An antibody Fv against a DUF538 domain-containing protein from land plants

The target is a DUF538 domain-containing protein from Embryophyta; the sequence shown may be one domain of it.

Target sequence: MAEKQGAIVKKGHEEGLKMATSLLEEFGLPLGLLPLANVIEVGFVRATGYMWIMQEKKVEHDFKMISKLVGYSCDINGYIEKKRIKKLSGVKAKEFMMWPPVSEIKVDEAAPGKIHFKSLAGITKTFPVEAFALGQ

The binder is an antibody Fv, with a heavy variable domain (HC) and a light variable domain (LC). Residues are numbered sequentially along each chain, not by an antibody scheme.

Starting design: VH: QVKLQQSGAEFVKAGASVKLSCKTSGYNFLRHDIHWVKQSPGQGLEWIGEIIPGVGEANYNQKFKGKATLTVDKSSSTAYMHLNSLTSEDSAVYYCTSYYEDDFSWGQGTTVTVSS VL: DIELTQSPLSLPVSLGDQASISCTSSQSLLLDGGDSSLHWYLQKPGQSPKLLIYTVSKRLSGVPDRFSGSGSGTDFTLKISRVEAADLGIYFCSQLTFGPITFGGGTKLEIK

Predicted starting complex, target first:
Amino acid sequence: MAEKQGAIVKKGHEEGLKMATSLLEEFGLPLGLLPLANVIEVGFVRATGYMWIMQEKKVEHDFKMISKLVGYSCDINGYIEKKRIKKLSGVKAKEFMMWPPVSEIKVDEAAPGKIHFKSLAGITKTFPVEAFALGQ
Amino acid sequence: QVKLQQSGAEFVKAGASVKLSCKTSGYNFLRHDIHWVKQSPGQGLEWIGEIIPGVGEANYNQKFKGKATLTVDKSSSTAYMHLNSLTSEDSAVYYCTSYYEDDFSWGQGTTVTVSS
Amino acid sequence: DIELTQSPLSLPVSLGDQASISCTSSQSLLLDGGDSSLHWYLQKPGQSPKLLIYTVSKRLSGVPDRFSGSGSGTDFTLKISRVEAADLGIYFCSQLTFGPITFGGGTKLEIK
């Protein structure tokens, strides 16, 4: 609510997806990290880094290179900054029979080519960045 | 049917190294992580780590970093665990296990006995 | 790392008895949505561990309804209403999502 004040908002799938991809590129995150399929709206507050994504239906995406299933809810939000999304909500990664939520995604500064997913459960898992390239 | 077949028992001297194998069949090896578990005498279970077969990326329990190295051979659908600088505390049964279709399939275990 | 403490360590029973095994976690295992990440394995003599109950109370296919799991957050219980010979072995609780995978120390269910 208040977090959205001063946002740039793009509506519709084409404009919304274009903006989301543009933010990932600007902040040095892999362009396939958010495989959105039915975007209603994307917003971004430059002053704080607050970002939100609304889509019509949840998406489950199989990152084939690493064989990991990730769920993207109808309402995704978080704070985007250089090589990092923190306080992430609306993203879950399947682990065994459970779907722990992902709270943070970070590209490693010291080891280029690595990306880290942190769950609310406290696990950090490391993957090659190319697993999240556009088209993957 | 999913099967994880582990290599045979190892009898080694302290200070040596050993490489254990876990050959899989009955499912797509590249789609499912391989986990390794140590069972110490007296029943304790410890997770050693996991490896993503498609990319060869491993994640380790911090306790076993430097002790264990996990690798895969995609062409033979086989996972390996290398244990270095063995001591008597490394004497245990070592299991590989993989999660498939909402259940775990386990190897039969490999006993490692380290003599001084 | 999450520590899981099981009690008792040894549980001698007669066939047909009820058995109750406790598992206590050093931190809450509750995920958003209300599920707790606590699972139970049985290792029969001479065998590898096998998953029995997942997410506190959900039985895997083929697990008899005399097995029941309960609890939430930090305190969990596995009950066997009528112990059979096939139930003998070592029971482990485990968590699979909070830091490195960890196991309880085990409870040996054995004939008195």
């Amino acid at each position: 609510m208040a977090e959205k004040q001063g946002a740039i908002v793009k509506k519709g799938h084409e404009e919304g997806l274009k903006m989301a991809t543009s933010l990932l590129e600007e902040f040095g995150l892999p362009l396939g990290l958010l495989p959105l399929a039915n975007v209603i709206e994307v917003g971004f507050v430059r002053a704080t880094g607050y970002m939100w994504i609304m889509q019509e239906k949840k998406v489950e995406h199989d990152f084939k290179m690493i064989s990991k299933l990730v769920g993207y809810s109808c309402d995704i939000n978080g704070y985007i900054e250089k090589k990092r999304i923190k306080k992430l909500s609306g993203v879950k990664a399947k682990e065994f029979m459970m779907w722990p939520p992902v709270s943070e995604i970070k590209v490693d500064e010291a080891a280029p080519g690595k990306i880290h997913f942190k769950s609310l459960a406290g696990i950090t898992k490391t993957f090659p960045v190319e697993a999240f390239a556009l088209g993957q | 049917q999913v099967k994880l077949q582990q290599s045979g028992a190892e009898f080694v001297k302290a200070g040596a190294s050993v490489k254990l194998s876990c050959k899989t069949s009955g499912y797509n090896f590249l789609r499912h992580d391989i986990h390794w578990v140590k069972q110490s005498p007296g029943q304790g279970l410890e997770w050693i780590g996991e490896i993503i077969p498609g990319v060869g990326e491993a994640n380790y329990n911090q306790k076993f970093k430097g002790k264990a190295t996990l690798t895969v051979d995609k062409s033979s659908s086989t996972a390996y665990m290398h244990l270095n600088s063995l001591t008597s505390e490394d004497s245990a049964v070592y299991y590989c296990t993989s999660y498939y279709e909402d259940d775990f399939s386990w190897g039969q275990g490999t006993t490692v006995t380290v003599s001084s | 790392d999450i520590e899981l403490t099981q009690s008792p360590l040894s549980l001698p029973v007669s066939l047909g008895d009820q058995a109750s095994i406790s598992c206590t976690s050093s931190q809450s295992l509750l995920l958003d949505g209300g599920d707790s990440s606590l699972h139970w394995y049985l290792q029969k003599p001479g065998q590898s561990p096998k998953l029995l109950i997942y997410t506190v109370s959900k039985r895997l296919s083929g697990v008899p309804d005399r097995f029941s799991g309960s609890g939430s957050g930090t305190d969990f219980t596995l009950k066997i209403s009528r112990v059979e010979a096939a139930d003998l072995g070592i029971y482990f609780c485990s968590q699979l999502t909070f830091g490195p995978i960890t196991f309880g120390g085990g409870t040996k269910l054995e004939i008195k």

No structure here is solved and no binding is measured: poses, contacts and effects on affinity all come from computation.

In the starting model, HC covers a partly charged strand region of the target. HC Arg31 pairs with target Asp62, HC Asp33 with Lys68, HC Glu50 with Lys125 and HC Glu57 with Lys114. Between these salt bridges, HC Ile52 and HC Val55 lie on target Met65, Ile66, Phe127 and Pro128. HC Tyr99 and HC Phe104, in CDR-H3, reach target Phe96. LC covers the neighboring loop, where LC Leu31, Ser37, His39, Tyr54 and Leu96 touch target Phe96, Met97 and Met98. This design is the first reference; each mutant below is built on the reference of the moment and compared with it.

The binding call for HC p.Asp33Glu, HC p.His35Phe, HC p.Asn59Tyr and LC p.Leu31Trp against the target is a large predicted loss, and the reference stands. In the reference, HC Asp33 pairs with target Lys68, HC His35 touches Phe96, HC Asn59 grazes Lys125 and Thr126, and LC Leu31 sits on Met98. The mutant's complex is not placed reliably, so its contacts cannot be read and the loss cannot be assigned to one substitution. Three of the four add bulk, which may be more than the interface accommodates.

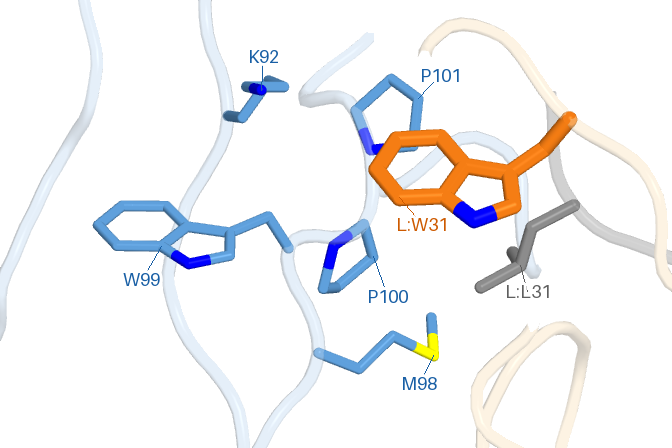
Close-up of LC p.Leu31Trp near target Lys92, Met98, Trp99, Pro100 and Pro101, with the old side chain gray, the new one orange and the target blue. Only one of the repeated predictions is pictured each time, with dashes for its possible hydrogen bonds; the text follows the consensus of the predictions, so the two can differ.

With HC p.Val55Phe and HC p.Phe104Met installed, the binder will prove, by prediction, a far inferior one; neither substitution is kept. HC Val55, in CDR-H2, starts out against target Met65, Ile66 and Pro128, and HC Phe104, in CDR-H3, against Phe96. Again the model gives no dependable placement. Both new side chains are nonpolar, so lost hydrophobic character is not an obvious cause, and the contacts leave the result unexplained.

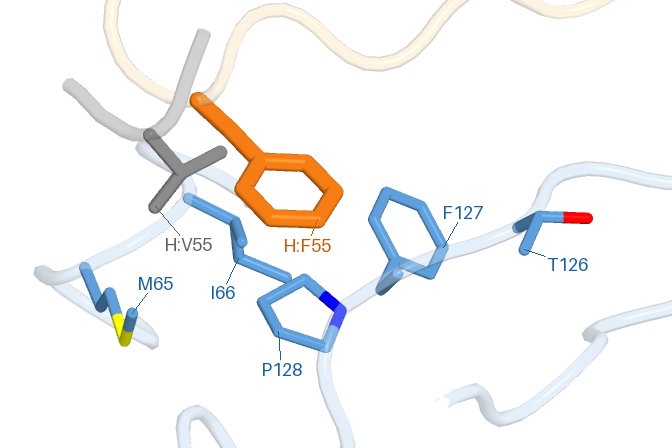
Close-up of HC p.Val55Phe near target Met65, Ile66, Thr126, Phe127 and Pro128.

For HC p.Glu57Phe with HC p.Tyr99Thr, the predicted effect is unfavorable for binding, and the reference is unchanged. At position 57, in CDR-H2, a salt bridge to target Lys114 gives way to contact with Lys114, Thr126, Phe127 and Pro128. At position 99, Tyr touches Phe96 and Met97 and its side chain hydrogen-bonds to the Met97 backbone; Thr keeps no steady contact. Losing the large aromatic ring there is a plausible cause, but the pair is not separated.

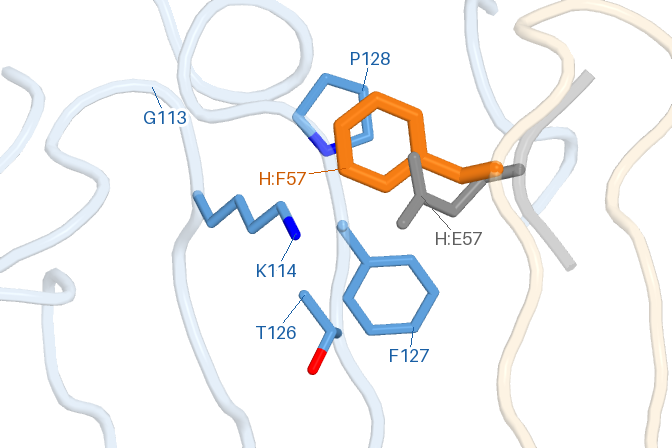
Close-up of HC p.Glu57Phe near target Gly113, Lys114, Thr126, Phe127 and Pro128.

The LC p.Gly33Asn, LC p.Thr97Ile variant is predicted to bind the target better, and both substitutions carry forward into a new reference. LC residue 33, in CDR-L1, has no steady target contact as either Gly or Asn. LC Thr97, in CDR-L3, only grazes the target, whereas Ile97 settles on target Glu95, Met98 and Pro100. A larger nonpolar side chain plausibly suits Met98 and Pro100, although the mutant does not isolate it from Asn33.

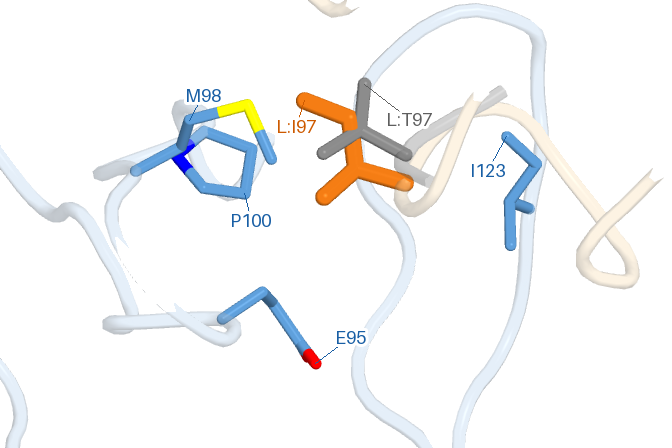
Close-up of LC p.Thr97Ile near target Glu95, Met98, Pro100 and Ile123.

The binding call for HC p.Leu30Ile and HC p.Phe104Trp against the target is a predicted loss, so neither is carried forward. HC Leu30, in CDR-H1, hydrogen-bonds through its backbone to target Ser67; Ile30 merely brushes that residue. HC Trp104 still contacts Phe96, as Phe104 does. Elsewhere, the HC Tyr99 hydrogen bond to the Met97 backbone disappears, while LC Phe98 gains contacts with Ala93, Pro100 and Val102. Trp is bulkier than Phe and may disturb its neighbors, but the contacts do not settle the matter.

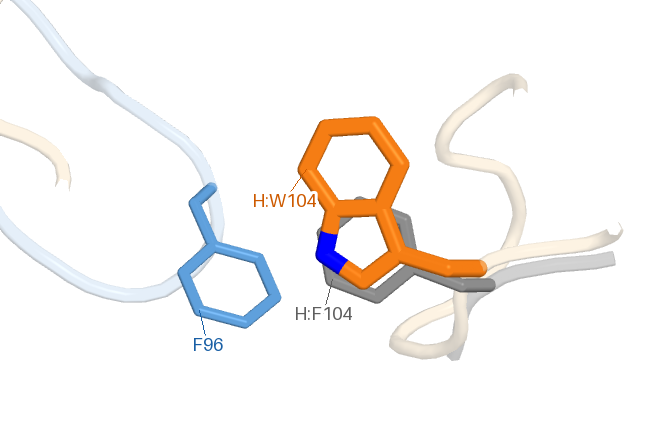
Close-up of HC p.Phe104Trp near target Phe96.

With HC p.Glu57Phe, LC p.Leu31Phe, LC p.Leu96Tyr and LC p.Pro100His installed, the binder will prove a superior one by prediction, and all four enter the reference. HC Phe57 gives up the salt bridge to target Lys114 but spreads over Lys114, Thr126, Phe127 and Pro128. LC Phe31 extends from Met98 to Trp99, Pro100 and Leu120. LC Tyr96 trades contact with Met97 and Met98 for Glu95, while staying on Phe96. LC His100, previously Pro without steady contact, touches Ile123 and hydrogen-bonds through its side chain to the Thr124 backbone. Wider aromatic contact with a largely nonpolar surface may help, but the four are tested only together.

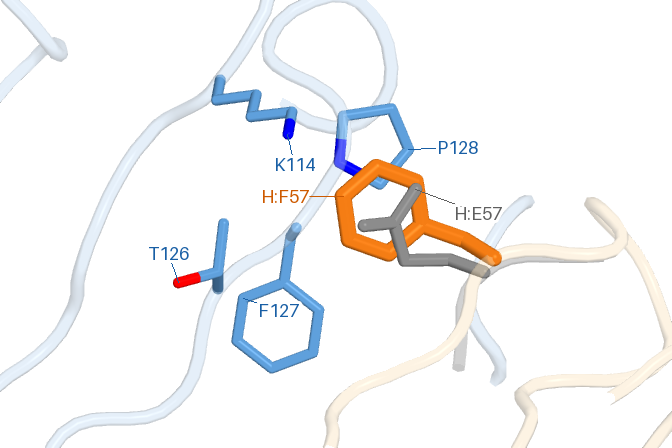
Close-up of HC p.Glu57Phe near target Lys114, Thr126, Phe127 and Pro128.

For HC p.Phe57Leu with LC p.Leu30Glu, the predicted effect is neutral for binding; the reference remains as it is. HC Leu57 stays on target Thr126, Phe127 and Pro128 but drops Lys114. LC residue 30, in CDR-L1, skims Leu120 as either Leu or Glu. Leu is still sizable and nonpolar, which may be why it stands in for Phe.

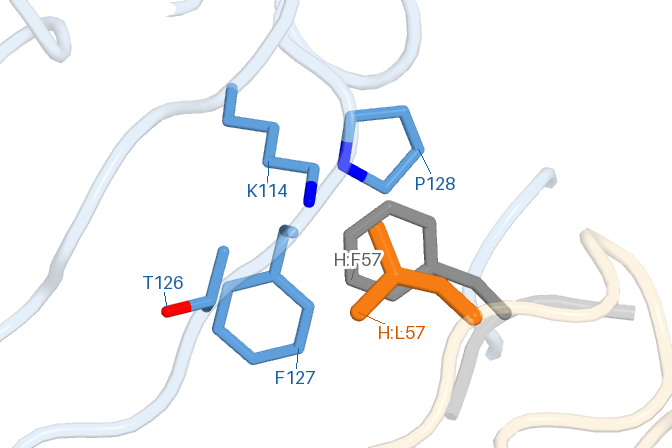
Close-up of HC p.Phe57Leu near target Lys114, Thr126, Phe127 and Pro128.

The HC p.Leu30Ile, LC p.Leu30Glu variant is predicted to bind the target about as well, and the reference does not change. In this reference HC residue 30 only skirts target Ser67, and Ile does the same. LC Glu30 stays at the margin near Leu120. The HC Tyr99 hydrogen bond to the Phe96 backbone is lost without a predicted penalty. Both substituted positions touch the target lightly, which fits the small effect.

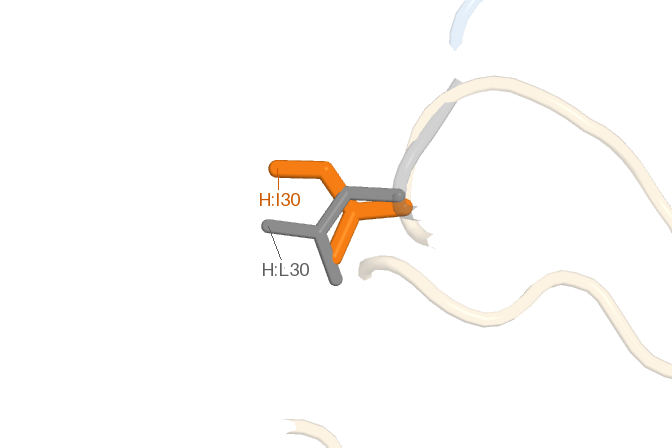
Close-up of HC p.Leu30Ile, with no target residue close enough to be drawn.

The binding call for HC p.Asp33Asn and HC p.Phe57Ser against the target is a predicted loss, and both are dropped. HC Asp33 forms salt bridges with target Lys68 and Lys125; neutral Asn33 only grazes Lys125. HC Phe57 covers Lys114, Thr126, Phe127 and Pro128, while Ser57 barely meets Pro128. Lost charge and lost nonpolar surface are both plausible causes, and the mutant cannot apportion them.

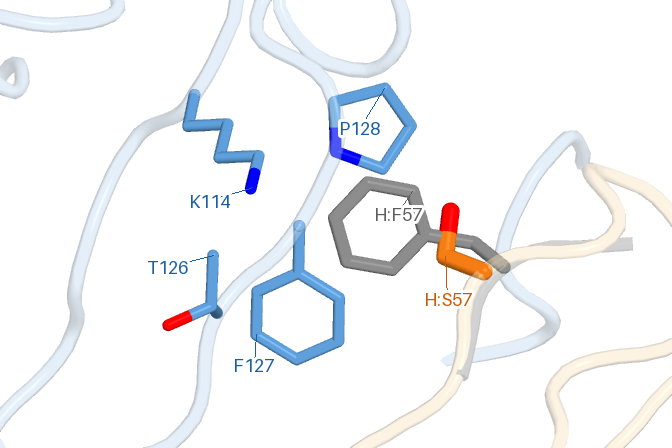
Close-up of HC p.Phe57Ser near target Lys114, Thr126, Phe127 and Pro128.

With LC p.Phe31Leu and LC p.Ile97Thr installed, the binder will prove an equivalent one by prediction, so the reference keeps Phe31 and Ile97. LC Leu31 holds target Met98 and Pro100 but gives up Trp99 and Leu120. LC Thr97 keeps Ile123 and loses Leu120. LC Asp32, Ser37 and His39 pick up contacts with the Pro101 and Met98 region, which may offset the smaller side chains.

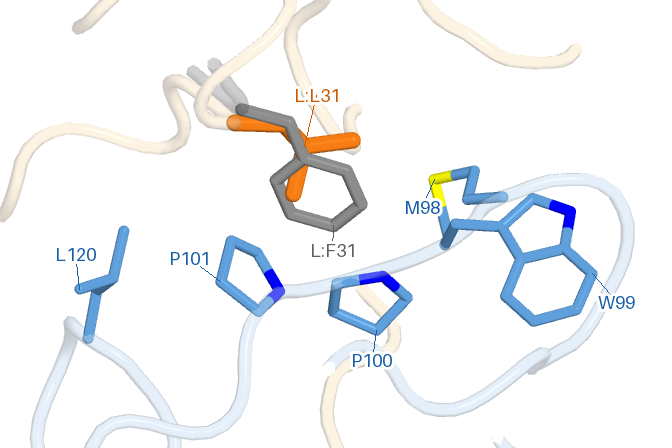
Close-up of LC p.Phe31Leu near target Met98, Trp99, Pro100, Pro101 and Leu120.

For HC p.Ile52Trp, LC p.Phe31Trp, LC p.Ser36Phe and LC p.Tyr96Arg, the predicted effect is strongly unfavorable for binding, and none is retained. In the reference, HC Ile52 lies on target Ile66 and Phe127, LC Phe31 on the Met98 to Pro100 stretch and Leu120, and LC Tyr96 on Glu95 and Phe96; LC Ser36 just reaches Met98. The mutant's pose is too uncertain to read. Three substitutions add bulk, and crowding is one possible reason, but no single change can be blamed.

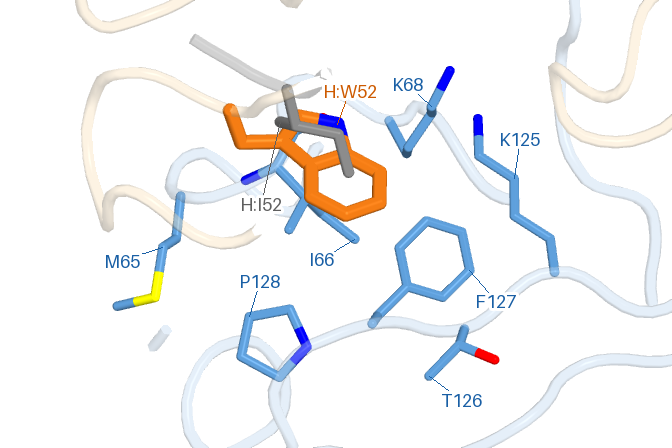
Close-up of HC p.Ile52Trp near target Met65, Ile66, Lys68, Lys125, Thr126, Phe127 and Pro128.

The LC p.Leu30Glu, LC p.Asp35Gln variant is predicted to bind the target better, and both substitutions join the reference. LC Asp35, in CDR-L1, touches target Met98. Gln35 keeps that contact and adds side-chain hydrogen bonds to the backbones of Met97 and Trp99. LC Glu30 still only grazes Leu120. Neutral, polar Gln plausibly suits this exposed backbone, though Gln35 is not tested without Glu30.

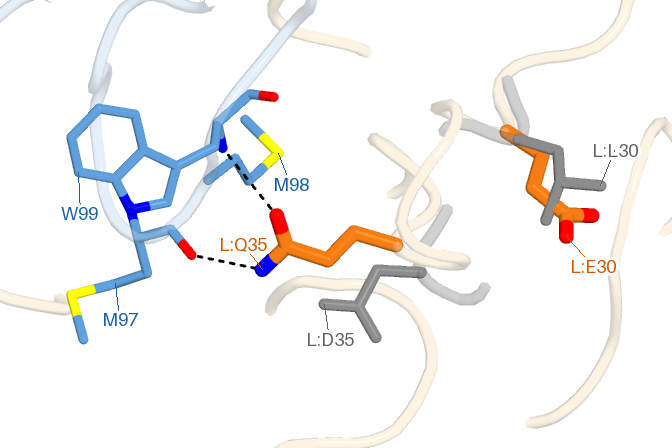
Close-up of LC p.Asp35Gln and LC p.Leu30Glu near target Met97, Met98 and Trp99.

The binding call for HC p.Asp33Glu and LC p.Phe98Gly against the target is a large predicted loss, and the reference stands. HC Glu33 retains both salt bridges, to target Lys68 and Lys125. LC Phe98, in CDR-L3, touches Ala93, Pro100, Val102, Phe117, Lys118, Ser119 and Lys125; Gly98 keeps only the backbone hydrogen bond to Glu95. Removing the whole aromatic side chain is the likelier reason, though the pair is not separated.

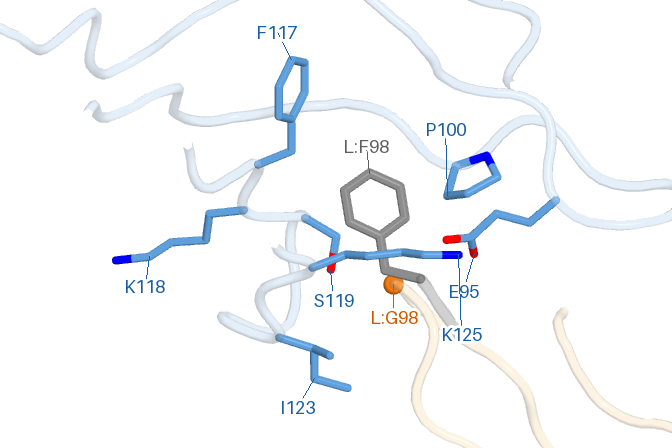
Close-up of LC p.Phe98Gly near target Glu95, Pro100, Phe117, Lys118, Ser119, Ile123 and Lys125.

With HC p.Phe57Val and LC p.His39Phe installed, the binder will prove an inferior one by prediction, and neither is adopted. HC Val57 keeps only target Pro128 from the wider patch under Phe57. LC Phe39 still touches Phe96 and Met98, as His39 does. Hydrogen bonds from the HC Leu30 backbone to Ser67 and from the HC Tyr99 side chain to the Phe96 backbone are also lost. The smaller side chain at HC 57 may contribute, but the substitutions arrive together.

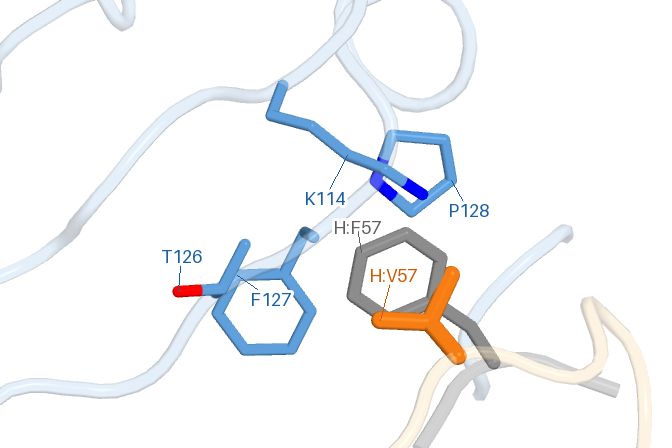
Close-up of HC p.Phe57Val near target Lys114, Thr126, Phe127 and Pro128.

For HC p.Glu101Arg with LC p.Leu29Ile, the predicted effect is neutral for binding, and the reference is left alone. HC residue 101, in CDR-H3, skims target Phe96 and Met97 as either Glu or Arg, despite the reversed charge. LC residue 29, in CDR-L1, grazes Leu120 in both forms. Such slight contact plausibly explains the tolerance.

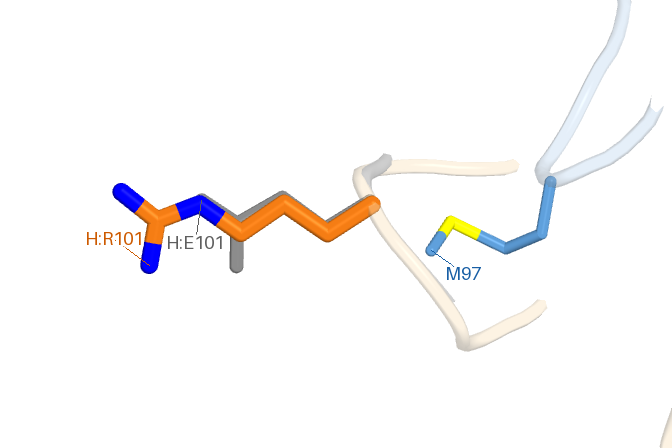
Close-up of HC p.Glu101Arg near target Met97.

The HC p.Asp33Glu, HC p.Gly54Leu, LC p.Leu29Trp, LC p.His39Tyr variant is predicted to bind the target far worse, and all four are discarded. HC Glu33 again keeps its salt bridges to target Lys68 and Lys125. HC Leu54 gains Met65, and LC Trp29 gains Ala121 and Ile123. Against that, LC Tyr39 hardly meets Phe96 and Met98, and HC Leu30 loses its backbone hydrogen bond to Ser67. The added contacts do not explain so large a drop; added bulk may disturb the fit.

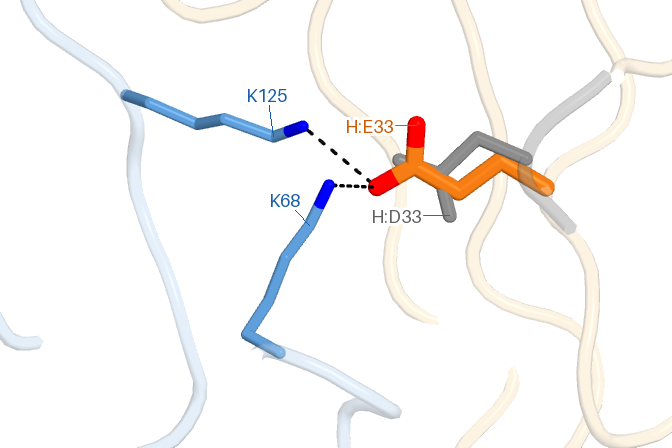
Close-up of HC p.Asp33Glu near target Lys68 and Lys125.

The overall best is therefore the mutant that introduced LC Glu30 and Gln35, and it is predicted to bind far better than the starting design. It also carries HC Phe57 and LC Phe31, Asn33, Tyr96, Ile97 and His100.

Final design: VH: QVKLQQSGAEFVKAGASVKLSCKTSGYNFLRHDIHWVKQSPGQGLEWIGEIIPGVGFANYNQKFKGKATLTVDKSSSTAYMHLNSLTSEDSAVYYCTSYYEDDFSWGQGTTVTVSS VL: DIELTQSPLSLPVSLGDQASISCTSSQSLEFDNGQSSLHWYLQKPGQSPKLLIYTVSKRLSGVPDRFSGSGSGTDFTLKISRVEAADLGIYFCSQYIFGHITFGGGTKLEIK

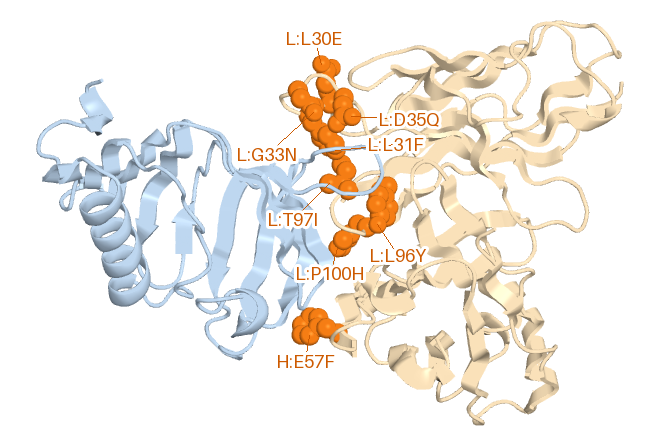
The whole final complex, with the target pale blue, the binder pale orange and the side chains that differ from the start shown as orange spheres.

The predictions favor a binder that joins an acidic HC patch to a largely nonpolar LC surface. On HC, Asp33 and Glu50 face target Lys68 and Lys125. Asp33 is best kept: Asn33 loses its salt bridges in a worse mutant, and Glu33 appears only in far worse ones, even where its salt bridges survive, though always with other substitutions. HC 57 favors a large nonpolar side chain over target Phe127 and Pro128; Phe and Leu appear comparable, while Ser and Val occur in worse mutants. HC Tyr99 and Phe104 are worth keeping at target Phe96, since every change tried there accompanies a loss.

On LC, residue 31 needs a nonpolar side chain for target Met98 and Pro100. Phe or Leu serves, whereas Trp appears only in far worse mutants. LC Phe98 looks like an aromatic anchor, and Gln35 suits the backbone of target Met97 and Trp99. Tyr96 and His100 belong to an improved set but are not proven singly, and the benefit of Ile97 over Thr is uncertain. LC 30 tolerates Leu or Glu. The main things to avoid are stacking several bulky substitutions together, shrinking HC 57 or LC 98, and neutralizing HC Asp33.